User: The target is a DUF7674 domain-containing protein from Dyadobacter, possibly just one domain of it. Its largely helical site mixes greasy side chains with charges of both signs. How does an antibody cover the first without leaving the second unpaired?

Target: MITQFQIIGLLKHELPKMNGKAYFSEIPRAFSSIHASIYCLSDFTRKNLESKHFKTARKCFALAEKIYLDGDIMVQLLIERVFIDSLILEKTIKGKNHLETLIPPVLQKIYLTHQEQISPSHT

Starting Fv: VH: EVKLVESGGGLVQPGGSLRLSCATSGFTDDVQFIAWVRQPPGKALEWLAFILYSDKDETTDYSASVKGRFTISRDNSQSILYLQMNTLRAEDSATYYCARDYYRTLYLEYWGQGTLVTVSA VL: QVLMTQTPLSLPVSLGDQASISCRSSQSLGKGIGLLYLEWYLQKPGQSPKLLIYKALFRASGVPDRFSGSGSGTDFTLKISRVEAEDLGVYYCFQSLAFPGTFGGGTKLEIK

This is the structural model for those sequences.
């Protein structure tokens, strides 16, 4: 089981390029370290989709799925409500037509469910 | 349908204790997020504590104003959440609400009617 | 702790008016990607609070479309396009970013 306290180390190990200043500049200072780390993962994923770096984006999705499957309930909800919901809310992702083919099966179910709940077409 | 009902409020002297109950019904979810929120007469709402739980995990946390004095517990067989309030002070006088999310949304969408606690000498 | 400041404390209106309520946080509640950790609640006299808006922008189920939320960062607004009698009560903003969550001081919407 991956606890909320182990996530930062895992992300630094698996995604060393994510720690660049450009990827962290928009993080609110009130975020907890785990919340901020999952936000950074989502931001890094979106930027790689926009740049058409799909190999890196697939690695990000696989890592998010691992964190979700192995995480405690708090970690799982952060993947659902931070990582997944940020992908839905960013309407201008240029790689969006690839998005549904890149999202692993477990996360794809969450994405589709939340898309119906959050999308303005369902309000 | 989906309901929360608080009970156990009353008059208590400073330094005393009280246990509030939050009876839940109509929930079939495997993950529950439930919070306690209070409102002193004529004042704003104050978030006190939450519990996030499933059959495998449980996390609780408390605001600084009540940490060490208040404790959340639960009776899963009865679908009841408890708030044990110890070392009560005059500033703890308020209407106490329990509230929970819909399903893994973490927004307090369902609220009980509240139960009044009065702490006075 | 994240401090939440609401203005005005009291907002007298006539029925049919537009109303606007402001909420300011001491720390950013999100920006740049649409995740905003700000909710709006209405508490009618003698009743429990009711969720109106989540993530600053989205109406909860059953909330009329005359309610809208806006803002980002530290500044947020709730607007009511045409006030009805059932809209009267106290409005609270709530930050859901940092534990403990914090409510604003409330804004009482009342008839002139």
């Amino acid at each position: 089981m991956i606890t909320q306290f182990q996530i930062i180390g895992l992300l630094k190990h698996e995604l060393p390029k994510m720690n660049g200043k450009a990827y962290f500049s928009e993080i609110p200072r009130a975020f907890s370290s785990i919340h901020a780390s999952i936000y950074c993962l989502s931001d890094f994923t979106r930027k790689n989709l926009e740049s058409k770096h799909f190999k890196t984006a697939r690695k990000c999705f696989a890592l998010a799925e691992k964190i979700y499957l192995d995480g405690d309930i708090m970690v799982q909800l952060l993947i659902e409500r931070v990582f997944i919901d940020s992908l839905i809310l960013e309407k201008t992702i240029k790689g969006k037509n690839h998005l549904e083919t890149l999202i692993p099966p477990v996360l794809q179910k969450i994405y589709l469910t939340h898309q119906e709940q959050i999308s303005p077409s369902h309000t | 349908e989906v309901k929360l009902v608080e009970s156990g409020g009353g008059l208590v002297q400073p330094g005393g204790s009280l246990r509030l109950s939050c009876a839940t019904s109509g929930f079939t979810d495997d993950v529950q997020f439930i919070a306690w929120v209070r409102q002193p007469p004529g004042k704003a709402l104050e978030w006190l504590a939450f519990i996030l739980y499933s059959d495998k995990d449980e996390t609780t946390d408390y605001s600084a104003s009540v940490k060490g004095r208040f404790t959340i517990s639960r009776d899963n067989s009865q679908s009841i959440l408890y708030l044990q309030m110890n070392t009560l002070r005059a500033e703890d006088s308020a209407t106490y609400y329990c509230a929970r999310d819909y399903y893994r949304t973490l927004y307090l969408e369902y609220w009980g009617q509240g139960t009044l606690v009065t702490v006075s000498a | 702790q994240v401090l939440m400041t609401q203005t005005p404390l009291s907002l007298p209106v006539s029925l049919g008016d537009q109303a606007s309520i402001s909420c300011r946080s001491s720390q950013s509640l999100g920006k740049g990607i649409g995740l905003l950790y700000l909710e709006w609640y209405l508490q009618k006299p003698g009743q429990s609070p009711k969720l109106l808006i989540y993530k600053a922008l989205f109406r909860a189920s059953g909330v009329p479309d005359r309610f809208s939320g806006s803002g980002s960062g530290t500044d947020f607004t709730l607007k009511i396009s045409r006030v009805e009698a059932e809209d009267l009560g106290v409005y609270y903003c709530f930050q859901s970013l940092a534990f403990p969550g914090t409510f604003g001081g409330g804004t009482k919407l009342e008839i002139k």

Model: All structures and effects here are predictions, with no binding measurements behind them. Numbering runs sequentially along each chain, and residues with no chain named belong to the target. Each round is compared with the template, the best design so far.

User: Round one swaps heavy-chain Asp57 to Tyr, heavy-chain Arg104 to Asp and light-chain Tyr37 to Ile. The aspartate hydrogen-bonds to Ile73's backbone, and the tyrosine to His35. The arginine lies against Leu77, salt-bridges Glu80 and makes a backbone hydrogen bond with Arg81. How should this variant rank?

Model: Far below the template in predicted binding. No reliable pose emerges. An acid facing Glu80 could be repelled, but any of the swaps may contribute.

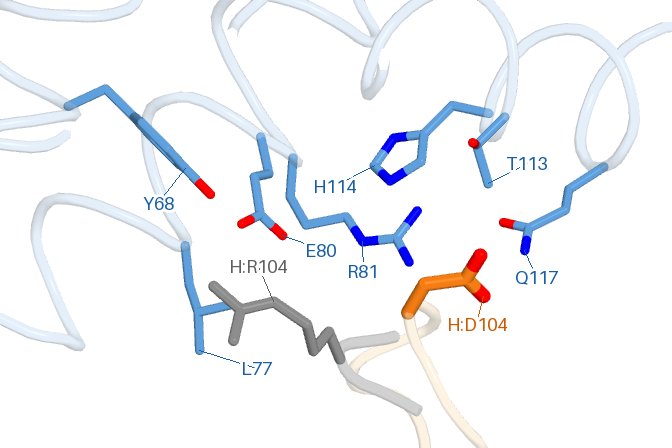
Heavy-chain Arg104 to Asp, overlaid on the template pose near Leu77, Glu80 and Arg81, with the old side chain gray, the new orange and target residues blue. Dashes in these pictures mark polar contacts in a single prediction; the description keeps to bonds found in a majority of the models.

User: Would heavy-chain Arg104 to Glu, light-chain Gln27 to Tyr and light-chain Tyr54 to Trp strengthen the grip? Besides the arginine's Glu80 bridge, the glutamine grazes Arg29 and the tyrosine grazes Gln117 and Ile118.

Model: No, the predicted grip is far weaker, with no dependable pose. The light-chain residues had little contact to lose, so suspicion falls on the charge reversal.

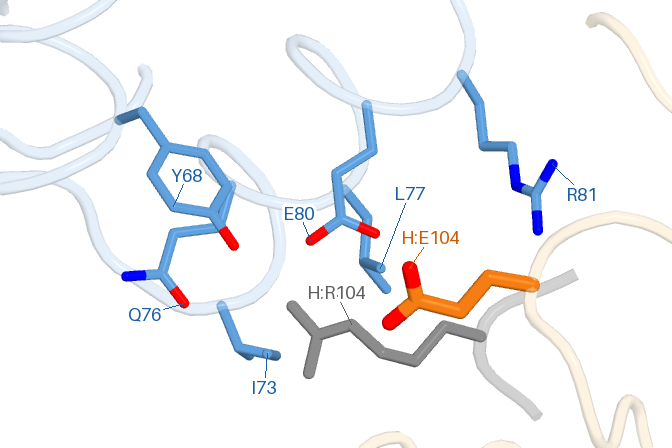
Heavy-chain Arg104 to Glu, overlaid on the template pose beside Leu77, Glu80 and Arg81.

User: Is binding diminished by heavy-chain Asp57 to Glu with light-chain Ile33 to Trp? The aspartate holds Ile73, while the isoleucine only brushes Leu89 and Glu90.

Model: No, predicted binding is enhanced, and this becomes the template. The longer glutamate keeps the Ile73 hydrogen bond and reaches Met1 and Asp72, despite the latter's like charge. The tryptophan rests against Arg46. Either added contact could explain the gain.

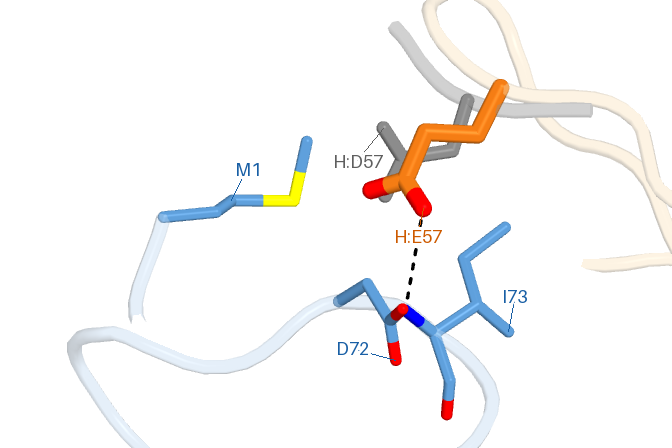
Heavy-chain Asp57 to Glu beside Met1, Asp72 and Ile73.

User: Next come light-chain Lys31 to Leu, Trp33 to Ser and Tyr37 to Phe. The lysine skims Ser25, the tryptophan meets Arg46, and the tyrosine touches Phe31 and hydrogen-bonds to His35. Is binding tightened or loosened?

Model: Tightened, by the look of the prediction, so all three enter the template. The leucine lies against Tyr39 and makes a backbone hydrogen bond to it, the serine makes only glancing contacts, and the phenylalanine retains His35. Heavy-chain Phe50 gains Met74 and heavy-chain Thr59 hydrogen-bonds to Gln4, though some contacts elsewhere lapse. The loop may sit better overall.

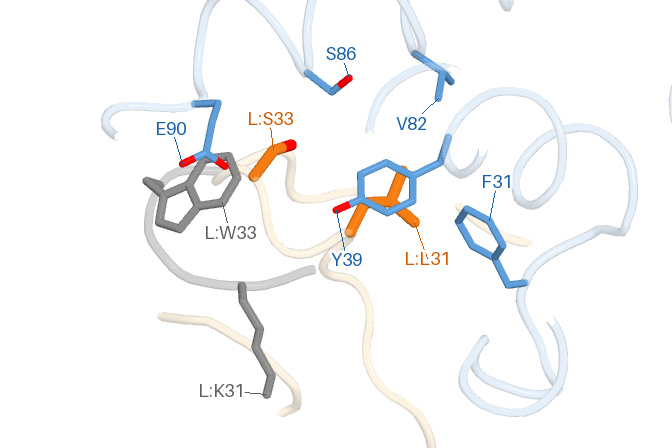
Light-chain Trp33 to Ser and Lys31 to Leu near Tyr39, Ser86 and Glu90, with the old binder overlaid on the new pose.

User: True or false: heavy-chain Tyr53 to Val, heavy-chain Arg104 to Ser and light-chain Lys55 to Tyr would cost binding. The tyrosine grazes Ile73, the arginine pairs with Glu80, and the lysine pairs with Asp85 near Arg81.

Model: True, much predicted binding is lost, and the pose is unresolved. Removing two salt bridges together is a plausible cause.

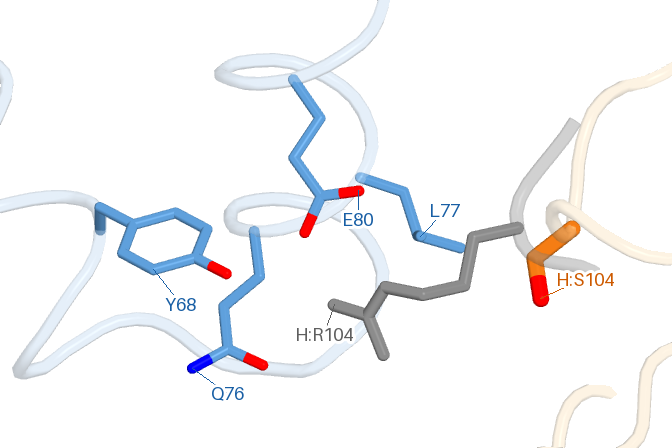
Heavy-chain Arg104 to Ser, overlaid on the template pose near Leu77 and Glu80.

User: Where should light-chain Leu31 to Pro rank? The leucine has both packing and a backbone hydrogen bond with Tyr39.

Model: Level with the template in the prediction, so leucine stays. Proline still touches Tyr39 but loses the hydrogen bond. New backbone bonds from light-chain Gly34 and Leu35 to Glu90 may compensate.

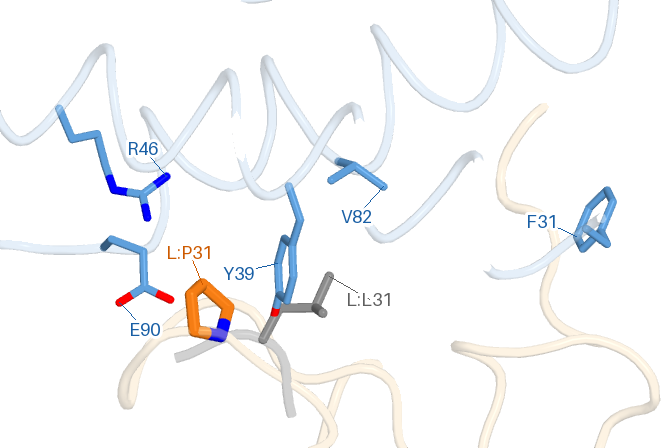
Light-chain Leu31 to Pro near Phe31, Tyr39 and Glu90.

User: Heavy-chain Glu57 sits against Asp72, a like charge, and hydrogen-bonds to Ile73's backbone. Would swapping it to Arg strengthen the grip?

Model: No, it weakens the modelled grip and is dropped. Arginine touches Met1 and Ile73 but forms no salt bridge with Asp72. The Ile73 hydrogen bond disappears, as does heavy-chain Thr59's bond to Gln4. Those bonds apparently outweigh relief from repulsion.

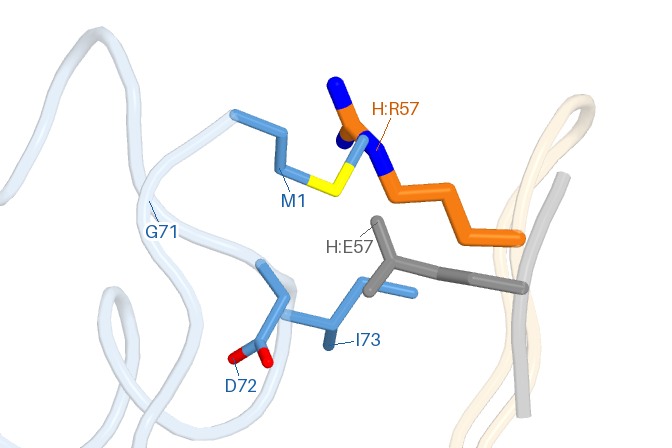
Heavy-chain Glu57 to Arg beside Met1, Asp72 and Ile73.

User: Is binding diminished by heavy-chain Thr105 to Leu and Leu106 to Ile? The threonine brushes Arg81, and the leucine covers Leu77.

Model: Yes, diminished in the prediction. The new leucine reaches His114 and the isoleucine touches Leu77 and Arg81, but the pose shifts. Heavy-chain Leu52 leaves Met74 and the Gln4 bond is lost, suggesting that reshaping this loop unsettles its neighbours.

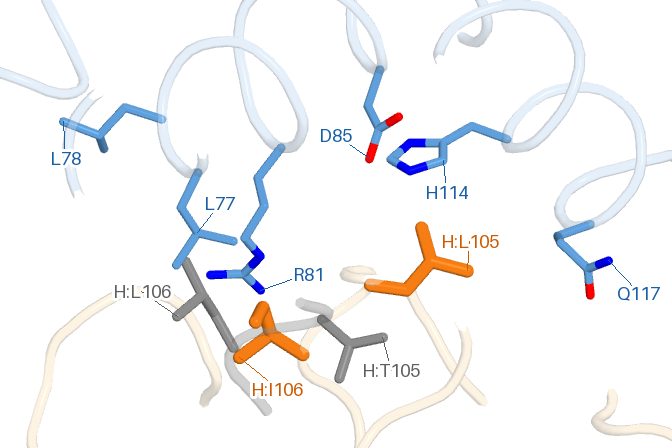
Heavy-chain Thr105 to Leu and Leu106 to Ile near Leu77, Arg81 and His114.

User: Do light-chain Leu31 to Pro, Ser33 to Ile and Phe37 to Ile tighten or loosen binding? The leucine contacts Tyr39, the serine skims Tyr39, Ser86 and Glu90, and the phenylalanine meets His35.

Model: Seemingly neither, as modelled, so the template stands. Light-chain Pro31 and Ile37 make no lasting contact, but light-chain Ile33 takes over at Tyr39, and nearby residues gain Asp85 and Leu89. This loop seems able to redistribute its contacts.

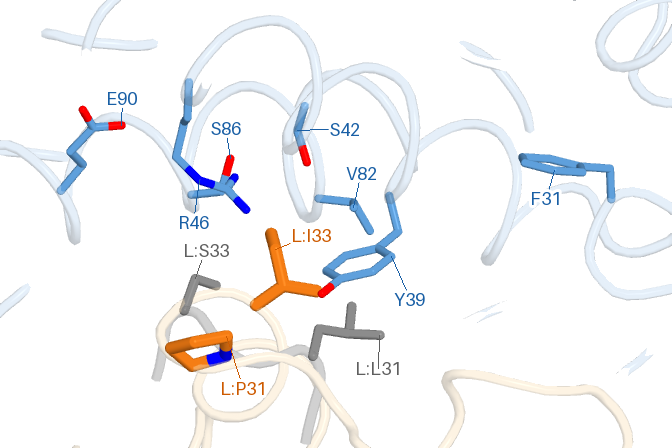
Light-chain Ser33 to Ile and Leu31 to Pro around Tyr39, Ser86 and Glu90.

User: True or false: light-chain Ser33 to Thr, Tyr54 to Leu and Arg59 to Tyr would cost binding. The serine grazes Glu90, the tyrosine now hydrogen-bonds to His122, and the arginine brushes His122.

Model: True, predicted binding falls. Threonine gains a hydrogen bond to Glu90 and the new tyrosine still brushes His122, but leucine has no steady contact. Losing the His122 and Gln4 bonds may outweigh the gain.

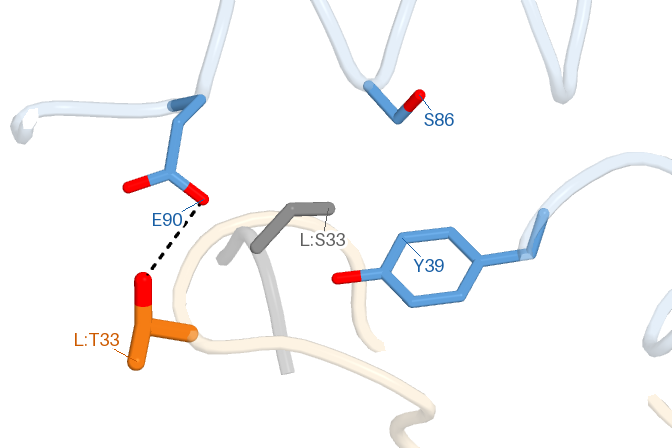
Light-chain Ser33 to Thr near Tyr39, Ser86 and Glu90.

User: How should heavy-chain Tyr103 to Asp with Arg104 to Gly rank? The tyrosine skims Arg81, while the arginine engages Leu77, Glu80 and Arg81.

Model: Far below the template in predicted binding, with no trustworthy pose. Glycine offers neither packing nor charge and may make the loop floppier, though the aspartate could share the blame.

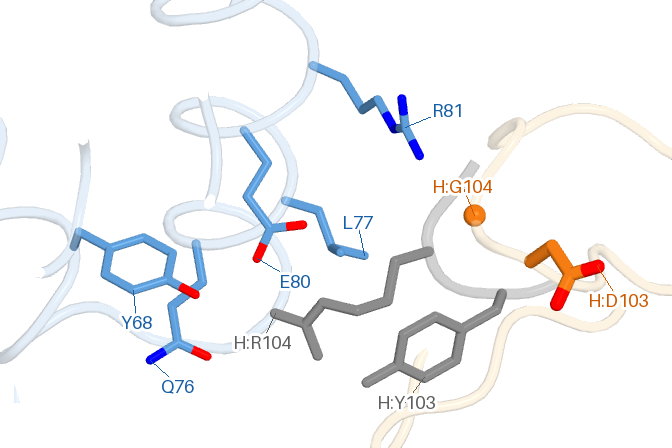
Heavy-chain Arg104 to Gly and Tyr103 to Asp, overlaid on the template pose near Leu77, Glu80 and Arg81.

User: Light-chain Leu35 rests on Val82 and Leu89. Would Met there strengthen the grip?

Model: Yes, it strengthens predicted binding and joins the template. Methionine keeps Val82 and adds Tyr39, Asp85 and Ser86, while light-chain Phe58 picks up Leu89. A flexible, unbranched side chain probably fits better between these helical residues.

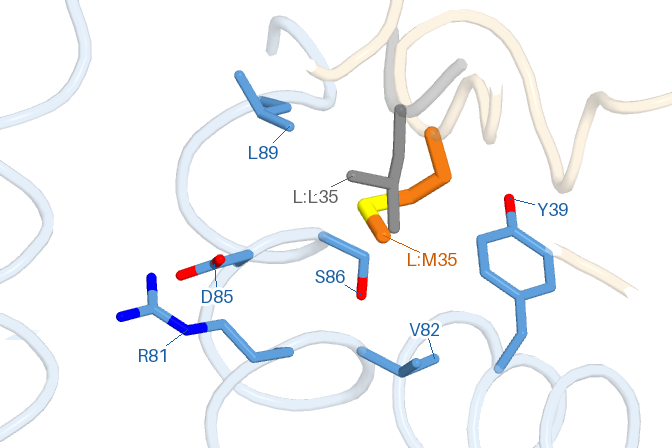
Light-chain Leu35 to Met among Tyr39, Val82, Asp85, Ser86 and Leu89.

User: Is binding diminished by heavy-chain Arg104 to Phe, light-chain Leu97 to Thr and light-chain Phe99 to Val? The arginine bridges to Glu80, the leucine touches His35, and the phenylalanine covers Met74.

Model: Yes, the prediction has it greatly diminished. The new ring meets Met74, Leu77, Leu78 and Arg81, but cannot pair with Glu80. Threonine moves to Pro28 and valine only grazes Arg29 and Ala30. The pose shifts, pulling heavy-chain Leu52 off Ile73 and Leu77. The new greasy contacts seem unable to replace the lost anchors.

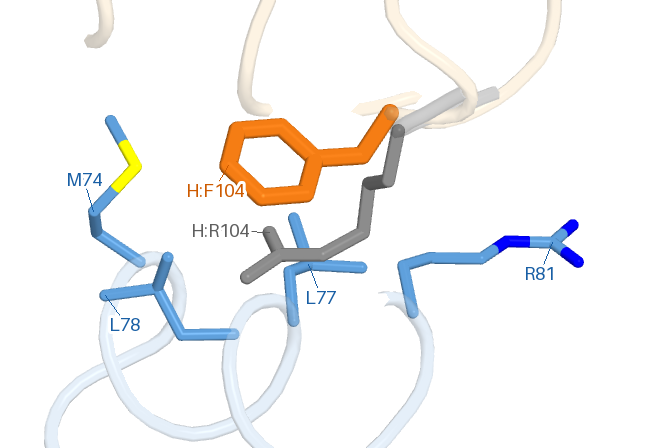
Heavy-chain Arg104 to Phe near Met74, Leu77, Leu78 and Arg81, with the old binder overlaid on the new pose.

User: Do heavy-chain Val31 to Leu, light-chain Gly32 to Asn and light-chain Leu97 to Ser tighten or loosen binding? The valine touches Ile73, the glycine skims Tyr39 and Glu90, and the leucine lies against His35.

Model: Loosened sharply, by the look of the model. The new leucine adds Leu77, and asparagine meets Tyr39 and hydrogen-bonds to Glu90. However, serine scarcely reaches His35, the pose shifts, and light-chain Leu31 loses His35 and Ala36. Uncovering that patch may be the cost.

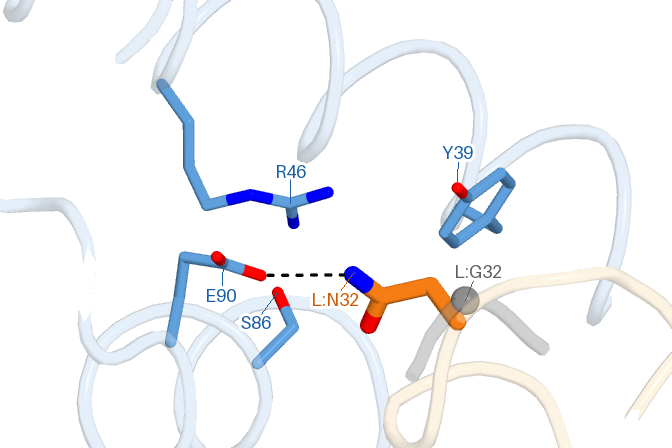
Light-chain Gly32 to Asn near Tyr39, Ser86 and Glu90.

User: Which design comes out best, and what does this target want?

Model: The round twelve template, which carries heavy-chain Glu57 and light-chain Leu31, Ser33, Met35 and Phe37. It is predicted to bind far better than the start, with a confidently modelled interface.

Final Fv: VH: EVKLVESGGGLVQPGGSLRLSCATSGFTDDVQFIAWVRQPPGKALEWLAFILYSDKEETTDYSASVKGRFTISRDNSQSILYLQMNTLRAEDSATYYCARDYYRTLYLEYWGQGTLVTVSA VL: QVLMTQTPLSLPVSLGDQASISCRSSQSLGLGSGMLFLEWYLQKPGQSPKLLIYKALFRASGVPDRFSGSGSGTDFTLKISRVEAEDLGVYYCFQSLAFPGTFGGGTKLEIK

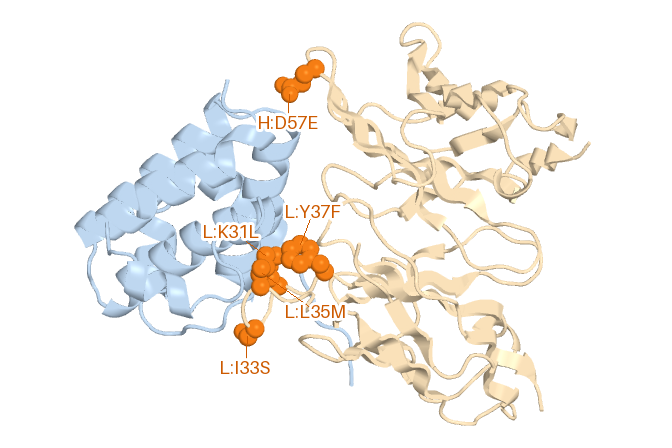
The final complex, with the target pale blue, the binder pale orange and side chains that differ from the start as orange spheres.

The predictions favor a nonpolar cover for Ile73, Met74 and Leu77, supplied by heavy-chain Val31, Phe50, Leu52 and Leu106 and light-chain Phe99. Beside it, they favor positive partners for the target's acids: heavy-chain Arg104 for Glu80 and light-chain Lys55 for Asp85. Every variant lacking that arginine fares far worse, though each carries other swaps too.

Heavy-chain position 57 suits an acid that hydrogen-bonds to Ile73's backbone, and light-chain position 35 suits methionine reaching Tyr39 and Val82. Light-chain positions 31, 33 and 37 are more forgiving. The predictions argue against arginine at heavy-chain 57, small polar residues at light-chain 97 beside His35, and combinations that add contacts but displace the pose.